# A minibinder at the sheet edge of a DUF6916 protein

Our target is a DUF6916 domain-containing protein from a Chloroflexota bacterium, possibly a single domain of it: MSDDLTRDTFAPHIGTRFAVTSASTTAVELELVEVTDIGDGNRGLNFRLLFRGPRETTLGQGTVELEHPEIGAVALFIVPVGADPAGVQYEVVFNRLPLQR

And here is the 68-residue minibinder we start from: RRFRILRLAVEEFAGGRILEVYAVDLDDGDRPFRVAFVEKPDGTVQAMSSRFENDPELLEELAREIFN

Predicted structure:
């Protein structure tokens, strides 16, 4: 199975933009600005993404669907964590759990 | 650790489904929190949660209440 989202899924795409496809507001893009490990990283399975979105449009905490030309469609649970003149920052945190349905 | 699940929303996406959980932490002053889990077609589970990000054993406990 190679369909996991991992640090390496996102790290090559720092600086690129993801289109929000789940919101009613058109033309919203989030820029991926940072990818960092959580703890020892758990072999790339425990990591954090930081996105920056436009100052004028604030997405609430929740699940958004994003589209990226290389990655394709992904659903991410974003959390707004800050804002500055450059935009609104959103965090996505990943932890792989040792369980299977 | 004990949780009370207040709301569970399921959205299906390519590559699996995402379960957005709104719950209360009964062992921490009944504090509410939200977390999302991705269930892959092969049954593996990945958590997306700022809450408990450094405490995967608690995330696993919550997931067990949701997935059986």
């Amino acid at each position: 199975m190679s369909d996991d989202l991992t640090r390496d899924t996102f790290a090559p795409h720092i600086g690129t933009r993801f289109a929000v496809t789940s919101a009613s507001t058109t033309a919203v893009e989030l820029e991926l600005v940072e990818v960092t490990d959580i703890g020892d990283g758990n072999r790339g399975l425990n990591f954090r993404l930081l996105f920056r979105g436009p100052r004028e449009t604030t997405l609430g905490q929740g699940t958004v669907e994003l589209e990226h030309p290389e990655i394709g469609a992904v659903a991410l649970f974003i959390v707004p964590v800050g804002a500055d003149p450059a935009g609104v920052q959103y965090e996505v945190v990943f932890n792989r759990l040792p369980l299977q349905r | 650790r004990r949780f009370r699940i207040l709301r569970l929303a399921v959205e299906e996406f390519a590559g699996g489904r995402i379960l957005e959980v709104y719950a209360v932490d009964l062992d921490d002053g009944d504090r509410p929190f939200r977390v999302a889990f991705v269930e892959k077609p092969d049954g593996t589970v990945q958590a997306m949660s700022s809450r408990f990000e450094n405490d995967p054993e608690l995330l696993e406990e919550l997931a067990r209440e949701i997935f059986n």

Let's look at the site. The binder's fourth strand runs alongside the target, with Val45, Ala47 and Ser49 making backbone hydrogen bonds to target Leu97, Asn95 and Val93. The binder's sheet meets a patch around target Thr63, Ala75, Phe77 and Phe94, while its helix lies against the tail, from Asn95 to Leu99.

Every structure and outcome you will meet is computed, with predicted complexes judged at their interface; nothing is measured. We compare each variant with the best design so far, which I'll call the reference.

## The helix and the central strand

We begin with p.Glu60Gly, and predicted binding is weaker. In the reference, binder Glu60 rests against target Pro98 and Leu99. Glycine has no side chain to offer them and tends to loosen a helix, so either effect could be responsible. The variant has no reliable placement on the target, which leaves us without new contacts to inspect.

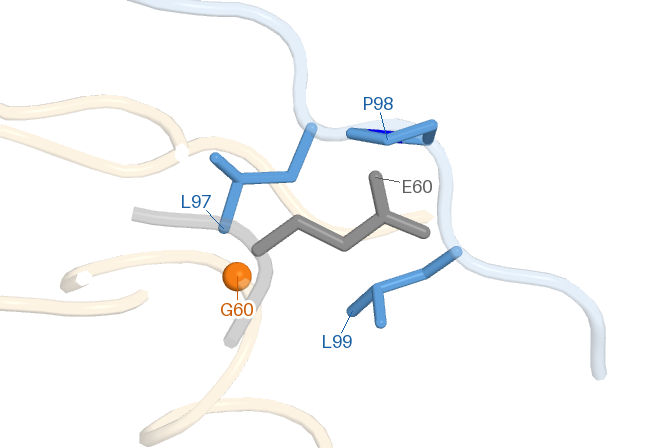
The binder's p.Glu60Gly beside target Leu97, Pro98 and Leu99, with the old side chain in gray, the new in orange and target residues in blue. Here and below, any dashes link polar atoms that lie close in one sampled model; the text follows the consensus of the predictions, so the two can differ.

Next comes p.Phe13Tyr + p.Ala47Met + p.Met48Phe + p.Glu60Met, which underperforms in silico. Binder Phe13 normally covers target Ala75, Ala47 sits against Leu97, Met48 fits among Leu76, Phe77 and Phe94, and Glu60 meets the tail. Larger side chains at 47 and 48 might crowd the paired strands, but the complex is too uncertain to show that, and any of these substitutions could contribute.

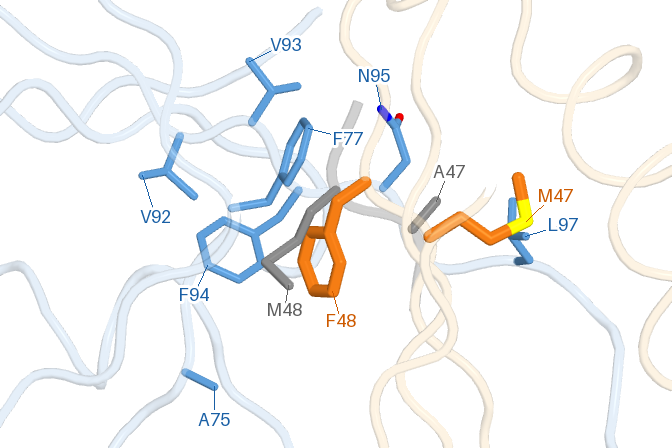
Binder p.Met48Phe and p.Ala47Met, laid onto the reference pose, near target Phe77, Val93, Phe94, Asn95 and Leu97.

With p.Ile18Asn + p.Glu20Ile + p.Asp42Trp + p.Met48Ala, predicted binding is also weaker, and no dependable complex emerges. Binder Ile18 and Glu20 both meet target Thr63, the glutamate through a hydrogen bond that isoleucine's side chain cannot make. Asp42 has a backbone hydrogen bond to target Gln100. Alanine at 48 probably leaves a hydrophobic gap, though we cannot separate that from the rest.

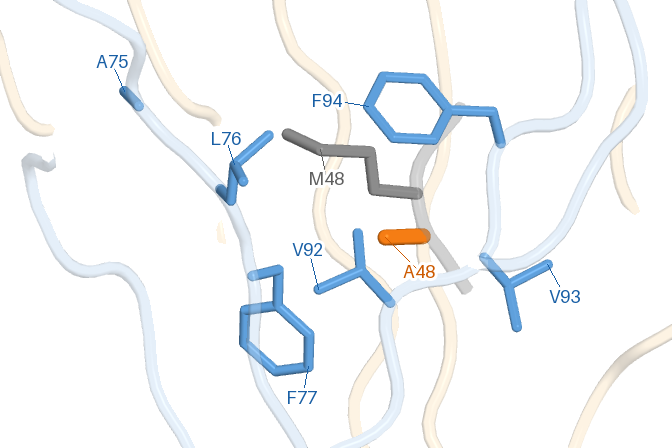
Binder p.Met48Ala facing target Leu76, Phe77, Val92 and Phe94.

So what about p.Met48Leu alone? It is predicted to diminish binding, again without a trustworthy docking arrangement. Leucine is hydrophobic and similar in size, but it branches where methionine stays slender and flexible. I infer that the space among target Leu76, Phe77 and Phe94 demands a particular shape as well as a nonpolar side chain.

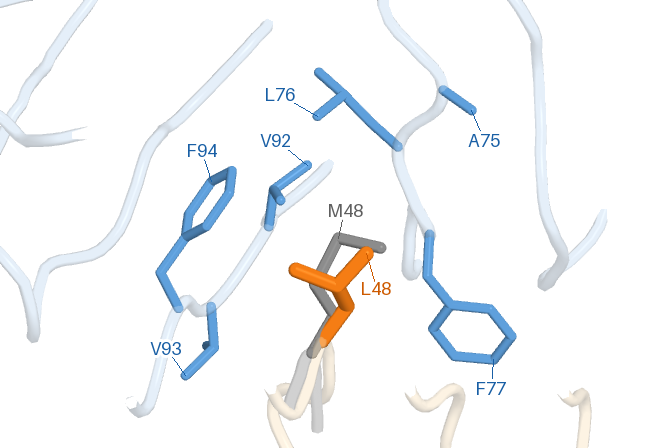
Binder p.Met48Leu among target Leu76, Phe77, Val92 and Phe94.

## The rim of the sheet and the target's tail

Now take p.Gly16Glu, on the binder's second strand. It outperforms the starting design in silico by a wide margin and becomes the reference. Neither glycine nor glutamate touches the target consistently, so direct contact does not explain this.

The differences appear elsewhere. Binder Phe13 gains contact with target Ala73 and Val74, and Thr44 forms a hydrogen bond to Arg96. Meanwhile, binder Glu20 leaves target Phe77, and Gln46 loses its hydrogen bond to the Leu5 backbone. Replacing a flexible glycine may steady the strand, but that is conjecture.

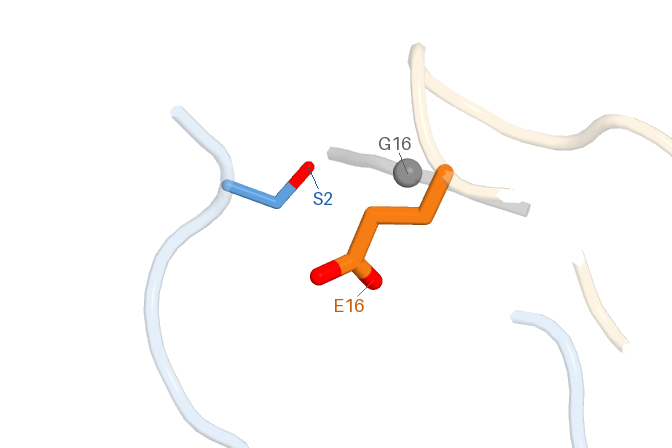
Binder p.Gly16Glu, shown with target Ser2.

For p.Glu11Asp + p.Pro41Ile + p.Ser50Val + p.Ala63Arg, predicted binding is much weaker, and the binder's position is unresolved. These residues are mostly peripheral in the reference. Binder Glu11 grazes target Thr63, Pro41 rests on Met1, Ser50 skims Val79, Glu91 and Val93, and Ala63 just reaches Leu97 and Leu99. A long, charged arginine could fit poorly beside those leucines, and losing proline could disturb the loop, but neither idea is tested separately.

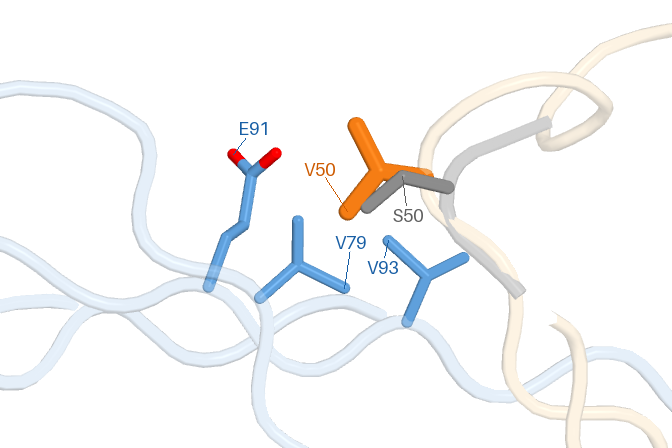
Binder p.Ser50Val near target Val79, Glu91 and Val93.

Back on the helix, p.Arg64Glu underperforms in silico. Both side chains lie against target Leu99, so that contact survives the charge reversal. Farther away, binder Gln46 regains its hydrogen bond to the target's Leu5 backbone, but Thr44 loses its bond to Arg96, and Glu53 loses its backbone bond to Asn95. The cost may therefore be indirect.

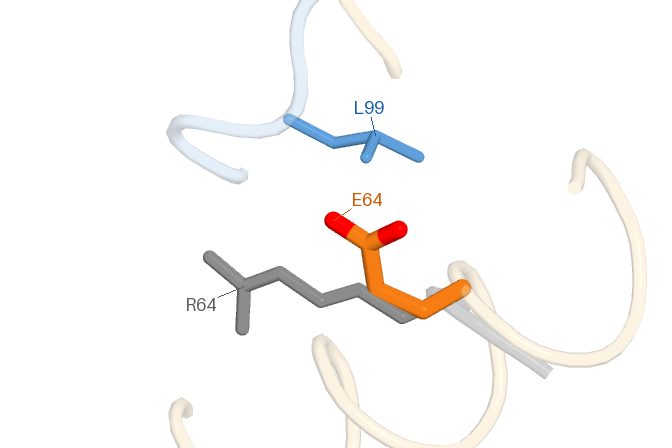
Binder p.Arg64Glu next to target Leu99.

At the same position, p.Arg64Trp leaves predicted binding essentially unchanged, so we keep arginine. Tryptophan also leans on target Leu99, which evidently accepts quite different neighbors. The bond from binder Glu53 to target Asn95 disappears here too, so its loss alone is unlikely to explain the glutamate result.

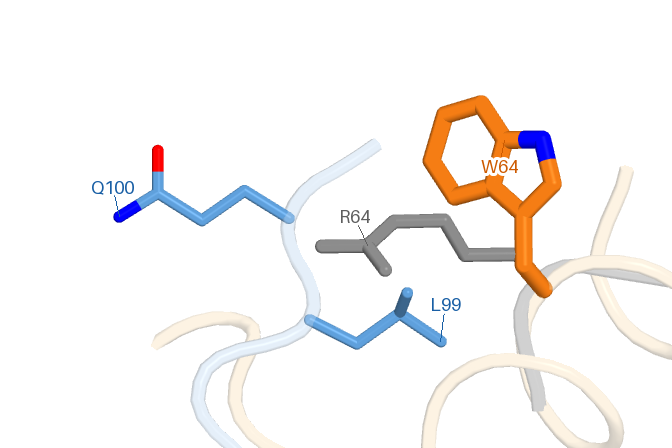
Binder p.Arg64Trp beside target Leu99 and Gln100.

## The paired strands and their neighbors

The combination p.Glu16Asp + p.Phe37Tyr + p.Glu39Gln + p.Ala63Val is predicted to diminish binding sharply. Binder Glu16 and Glu39 have no lasting target contacts in the reference, whereas Phe37 lies on target Leu97 and Ala63 brushes Leu97 and Leu99. An added hydroxyl and a branched side chain may be awkward around those leucines. With no credible complex, though, we cannot say which of these modest-looking changes matters.

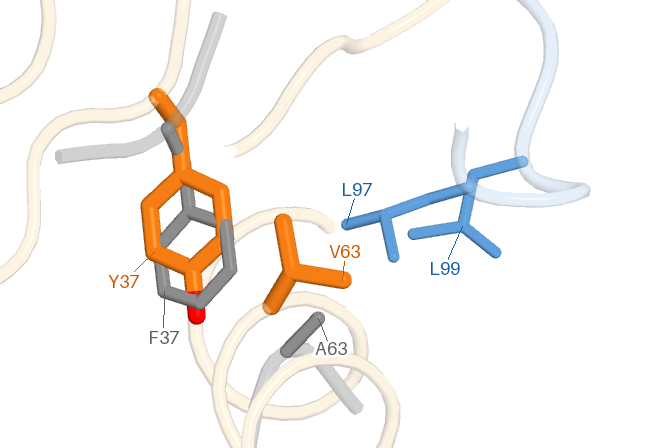
Binder p.Ala63Val and p.Phe37Tyr around target Leu97 and Leu99.

Consider p.Gly43Asn + p.Val45Ser + p.Gln46Ile + p.Leu59Ala, which falls far below the reference in silico. This time we can compare contacts, and some look attractive. Binder Asn43 adds a backbone hydrogen bond with target Leu99, and Ile46 reaches Leu5 and Arg96 as well as Phe94.

But binder Ser45, although it keeps the backbone pairing, no longer has valine's side-chain contact with target Leu97. Ala59 retains Leu97 and loses Asn95. Elsewhere, the salt bridge from binder Lys40 to target Asp4 disappears, and Glu16 comes near the similarly charged target Asp3. Thinner hydrophobic cover and poorer charge pairing plausibly outweigh the gains.

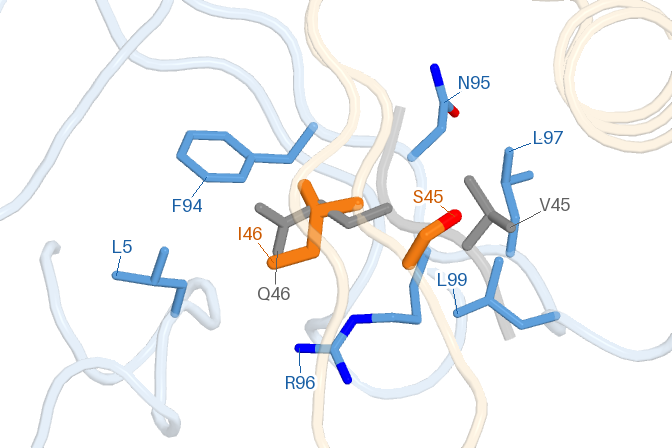
Binder p.Gln46Ile and p.Val45Ser with target Leu5, Phe94, Arg96, Leu97 and Leu99.

Predicted binding is much weaker with p.Arg34Lys + p.Asp42Val + p.Val45Ala + p.Ala63Val, whose placement is unreliable. Binder Arg34 normally lies on target Phe77 and hydrogen-bonds to the Gln61 backbone. Lysine keeps the charge but lacks the flat guanidinium group suited to both jobs. Alanine at 45 offers less surface to target Leu97 and Leu99, while Asp42 and Ala63 make only glancing contacts to begin with. No single cause is isolated.

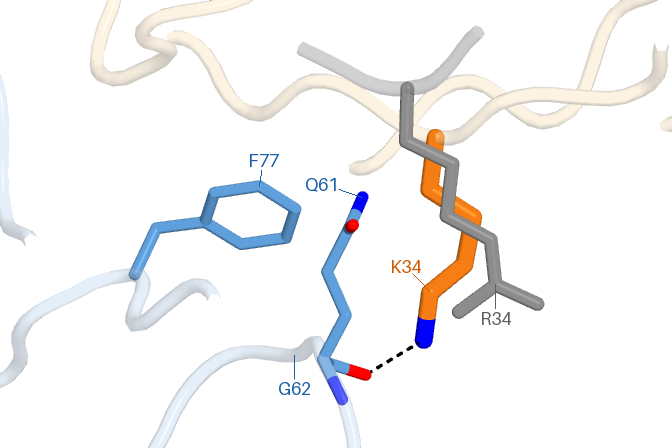
Binder p.Arg34Lys near target Gln61, Gly62 and Phe77.

## The helix face and the Thr63 to Phe77 patch

The variant p.Glu16His + p.Gly43Thr + p.Pro56Leu + p.Glu60Met underperforms badly in silico. Of the replaced binder residues, only Glu60 has a substantial contact, with target Pro98. Gly43 and Pro56 merely skirt the tail, and Glu16 has no regular partner. Glycine and proline often shape turns and helix starts, so the binder's own geometry may suffer, but no convincing complex is available to check.

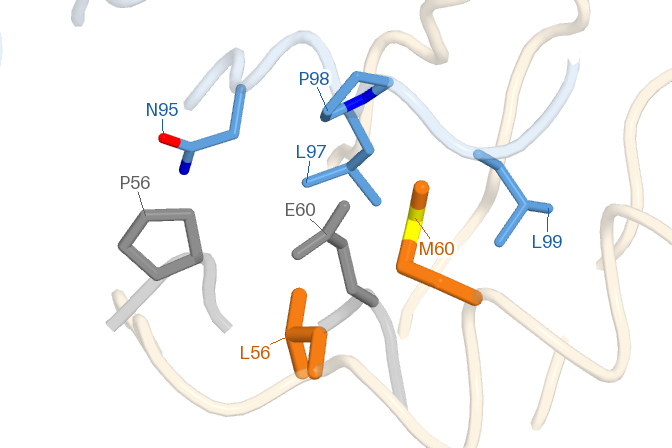
Binder p.Glu60Met and p.Pro56Leu, laid onto the reference pose, by target Asn95, Leu97, Pro98 and Leu99.

With p.Glu20Ser + p.Arg34Val + p.Ala36Tyr + p.Glu60Tyr, we get a steep drop in predicted binding and no well-defined complex. The shorter side chains at binder positions 20 and 34 probably cannot keep the hydrogen bonds to target Thr63 and Gln61. Tyrosines also arrive where Ala36 meets target Phe77 and Glu60 meets Pro98. Lost reach and added bulk are both plausible explanations.

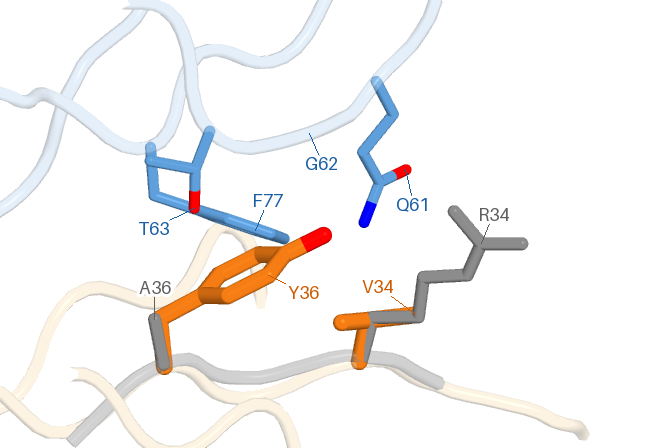
Binder p.Ala36Tyr and p.Arg34Val, laid onto the reference pose, facing target Gln61, Gly62, Thr63 and Phe77.

Then we have p.Phe13Ile + p.Glu60Arg + p.Arg64Glu + p.Phe67Tyr. It is predicted to boost binding greatly and becomes the reference, with p.Gly16Glu retained. On the sheet, binder Ile13 keeps target Glu65 and Ala75 and adds Thr63. It gives up Ala73 and Val74, but neighboring binder Ala14 now covers them, along with Glu65. The smaller, strand-friendly isoleucine may let this edge settle closer.

On the helix, binder Arg60 touches target Leu97 as well as Pro98. Glu64 keeps Leu99, reaches Gln100 and hydrogen-bonds to its backbone, while Tyr67 preserves the Leu99 contact. Binder Val45 does lose its side-chain contact with target Leu97, so that loss can be tolerated.

Remember that p.Arg64Glu alone underperforms in silico. Here it sits one helical turn from Arg60 instead of Glu60, which may replace repulsion with attraction. Still, the credit belongs to the combination.

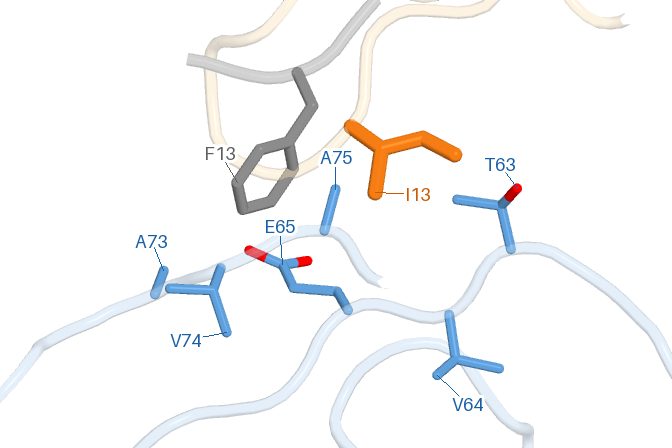
Binder p.Phe13Ile over target Thr63, Glu65, Ala73, Val74 and Ala75.

Trimming the second strand with p.Ile18Val gives weaker predicted binding. Both binder side chains only brush target Thr63 and Ala75, so the contacts offer no explanation. The missing carbon might matter for supporting neighbors within the binder.

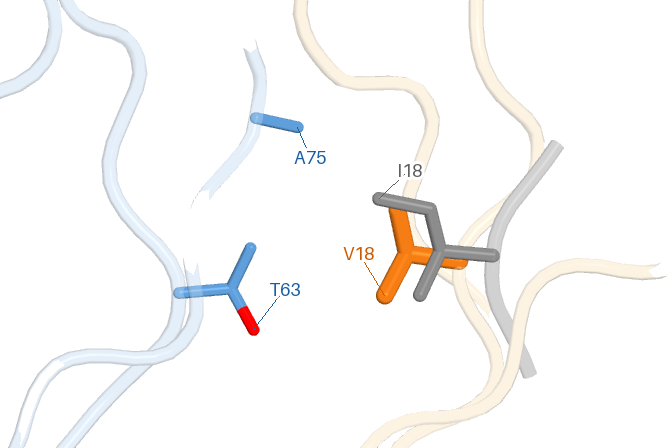
Binder p.Ile18Val near target Thr63 and Ala75.

On the first strand, p.Glu11Gln is predicted to diminish binding substantially. Neither side chain holds a target contact, yet binder Ser50 loses touch with target Phe77. Removing the charge may shift the binder's sheet, although the contacts hardly account for so large an effect.

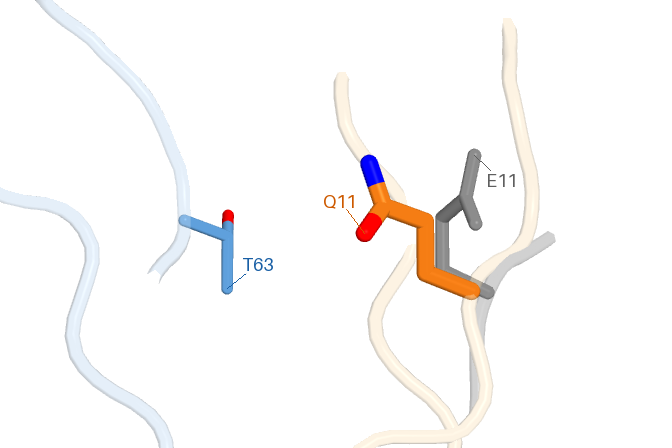
Binder p.Glu11Gln, shown with target Thr63.

## What the target asks of a binder

The best design carries p.Phe13Ile + p.Gly16Glu + p.Glu60Arg + p.Arg64Glu + p.Phe67Tyr. Its interface is confidently modelled, and it far outperforms the starting design in silico.

Here is its sequence: RRFRILRLAVEEIAGERILEVYAVDLDDGDRPFRVAFVEKPDGTVQAMSSRFENDPELLRELAEEIYN

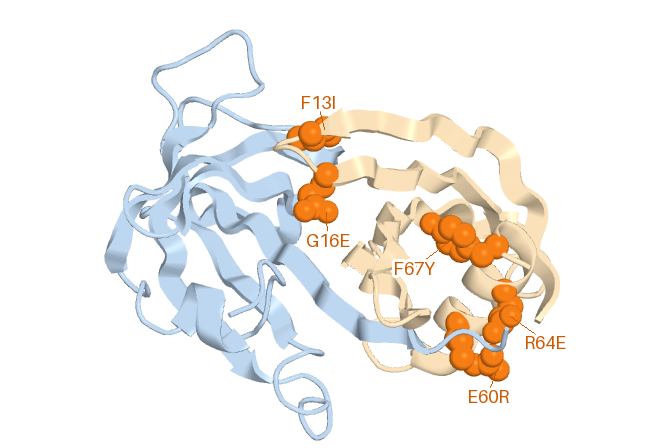
The whole final complex, with the target in pale blue, the binder in pale orange and side chains that differ from the start as orange spheres.

The predictions favor a binder strand that pairs through positions 45, 47 and 49 with target Leu97, Asn95 and Val93. It should present a flexible methionine at 48 to the pocket of target Leu76, Phe77, Val92 and Phe94, where even leucine does less well.

Beside that strand, they favor compact nonpolar residues, binder Ile13 and Ala14, over the patch around target Ala75. The best design also keeps binder Glu20 bonded to target Thr63, Arg34 against Phe77 and Lys40 paired with Asp4. Along the tail, it uses hydrophobic Val45 and Leu59, with long Arg60 and Glu64 side chains and aromatic Tyr67, to cover target Leu97 through Gln100. The support for these choices comes from contacts and combined substitutions.

Single substitutions argue for glutamate at binder positions 11 and 16 and isoleucine at 18, despite their having little or no target contact. They argue against glycine at 60, and against glutamate at 64 while 60 is still glutamate. More tentatively, the predictions favor avoiding extra bulk at 36, 47 and 63, and keeping the nonpolar side chains at 45 and 59 from shrinking.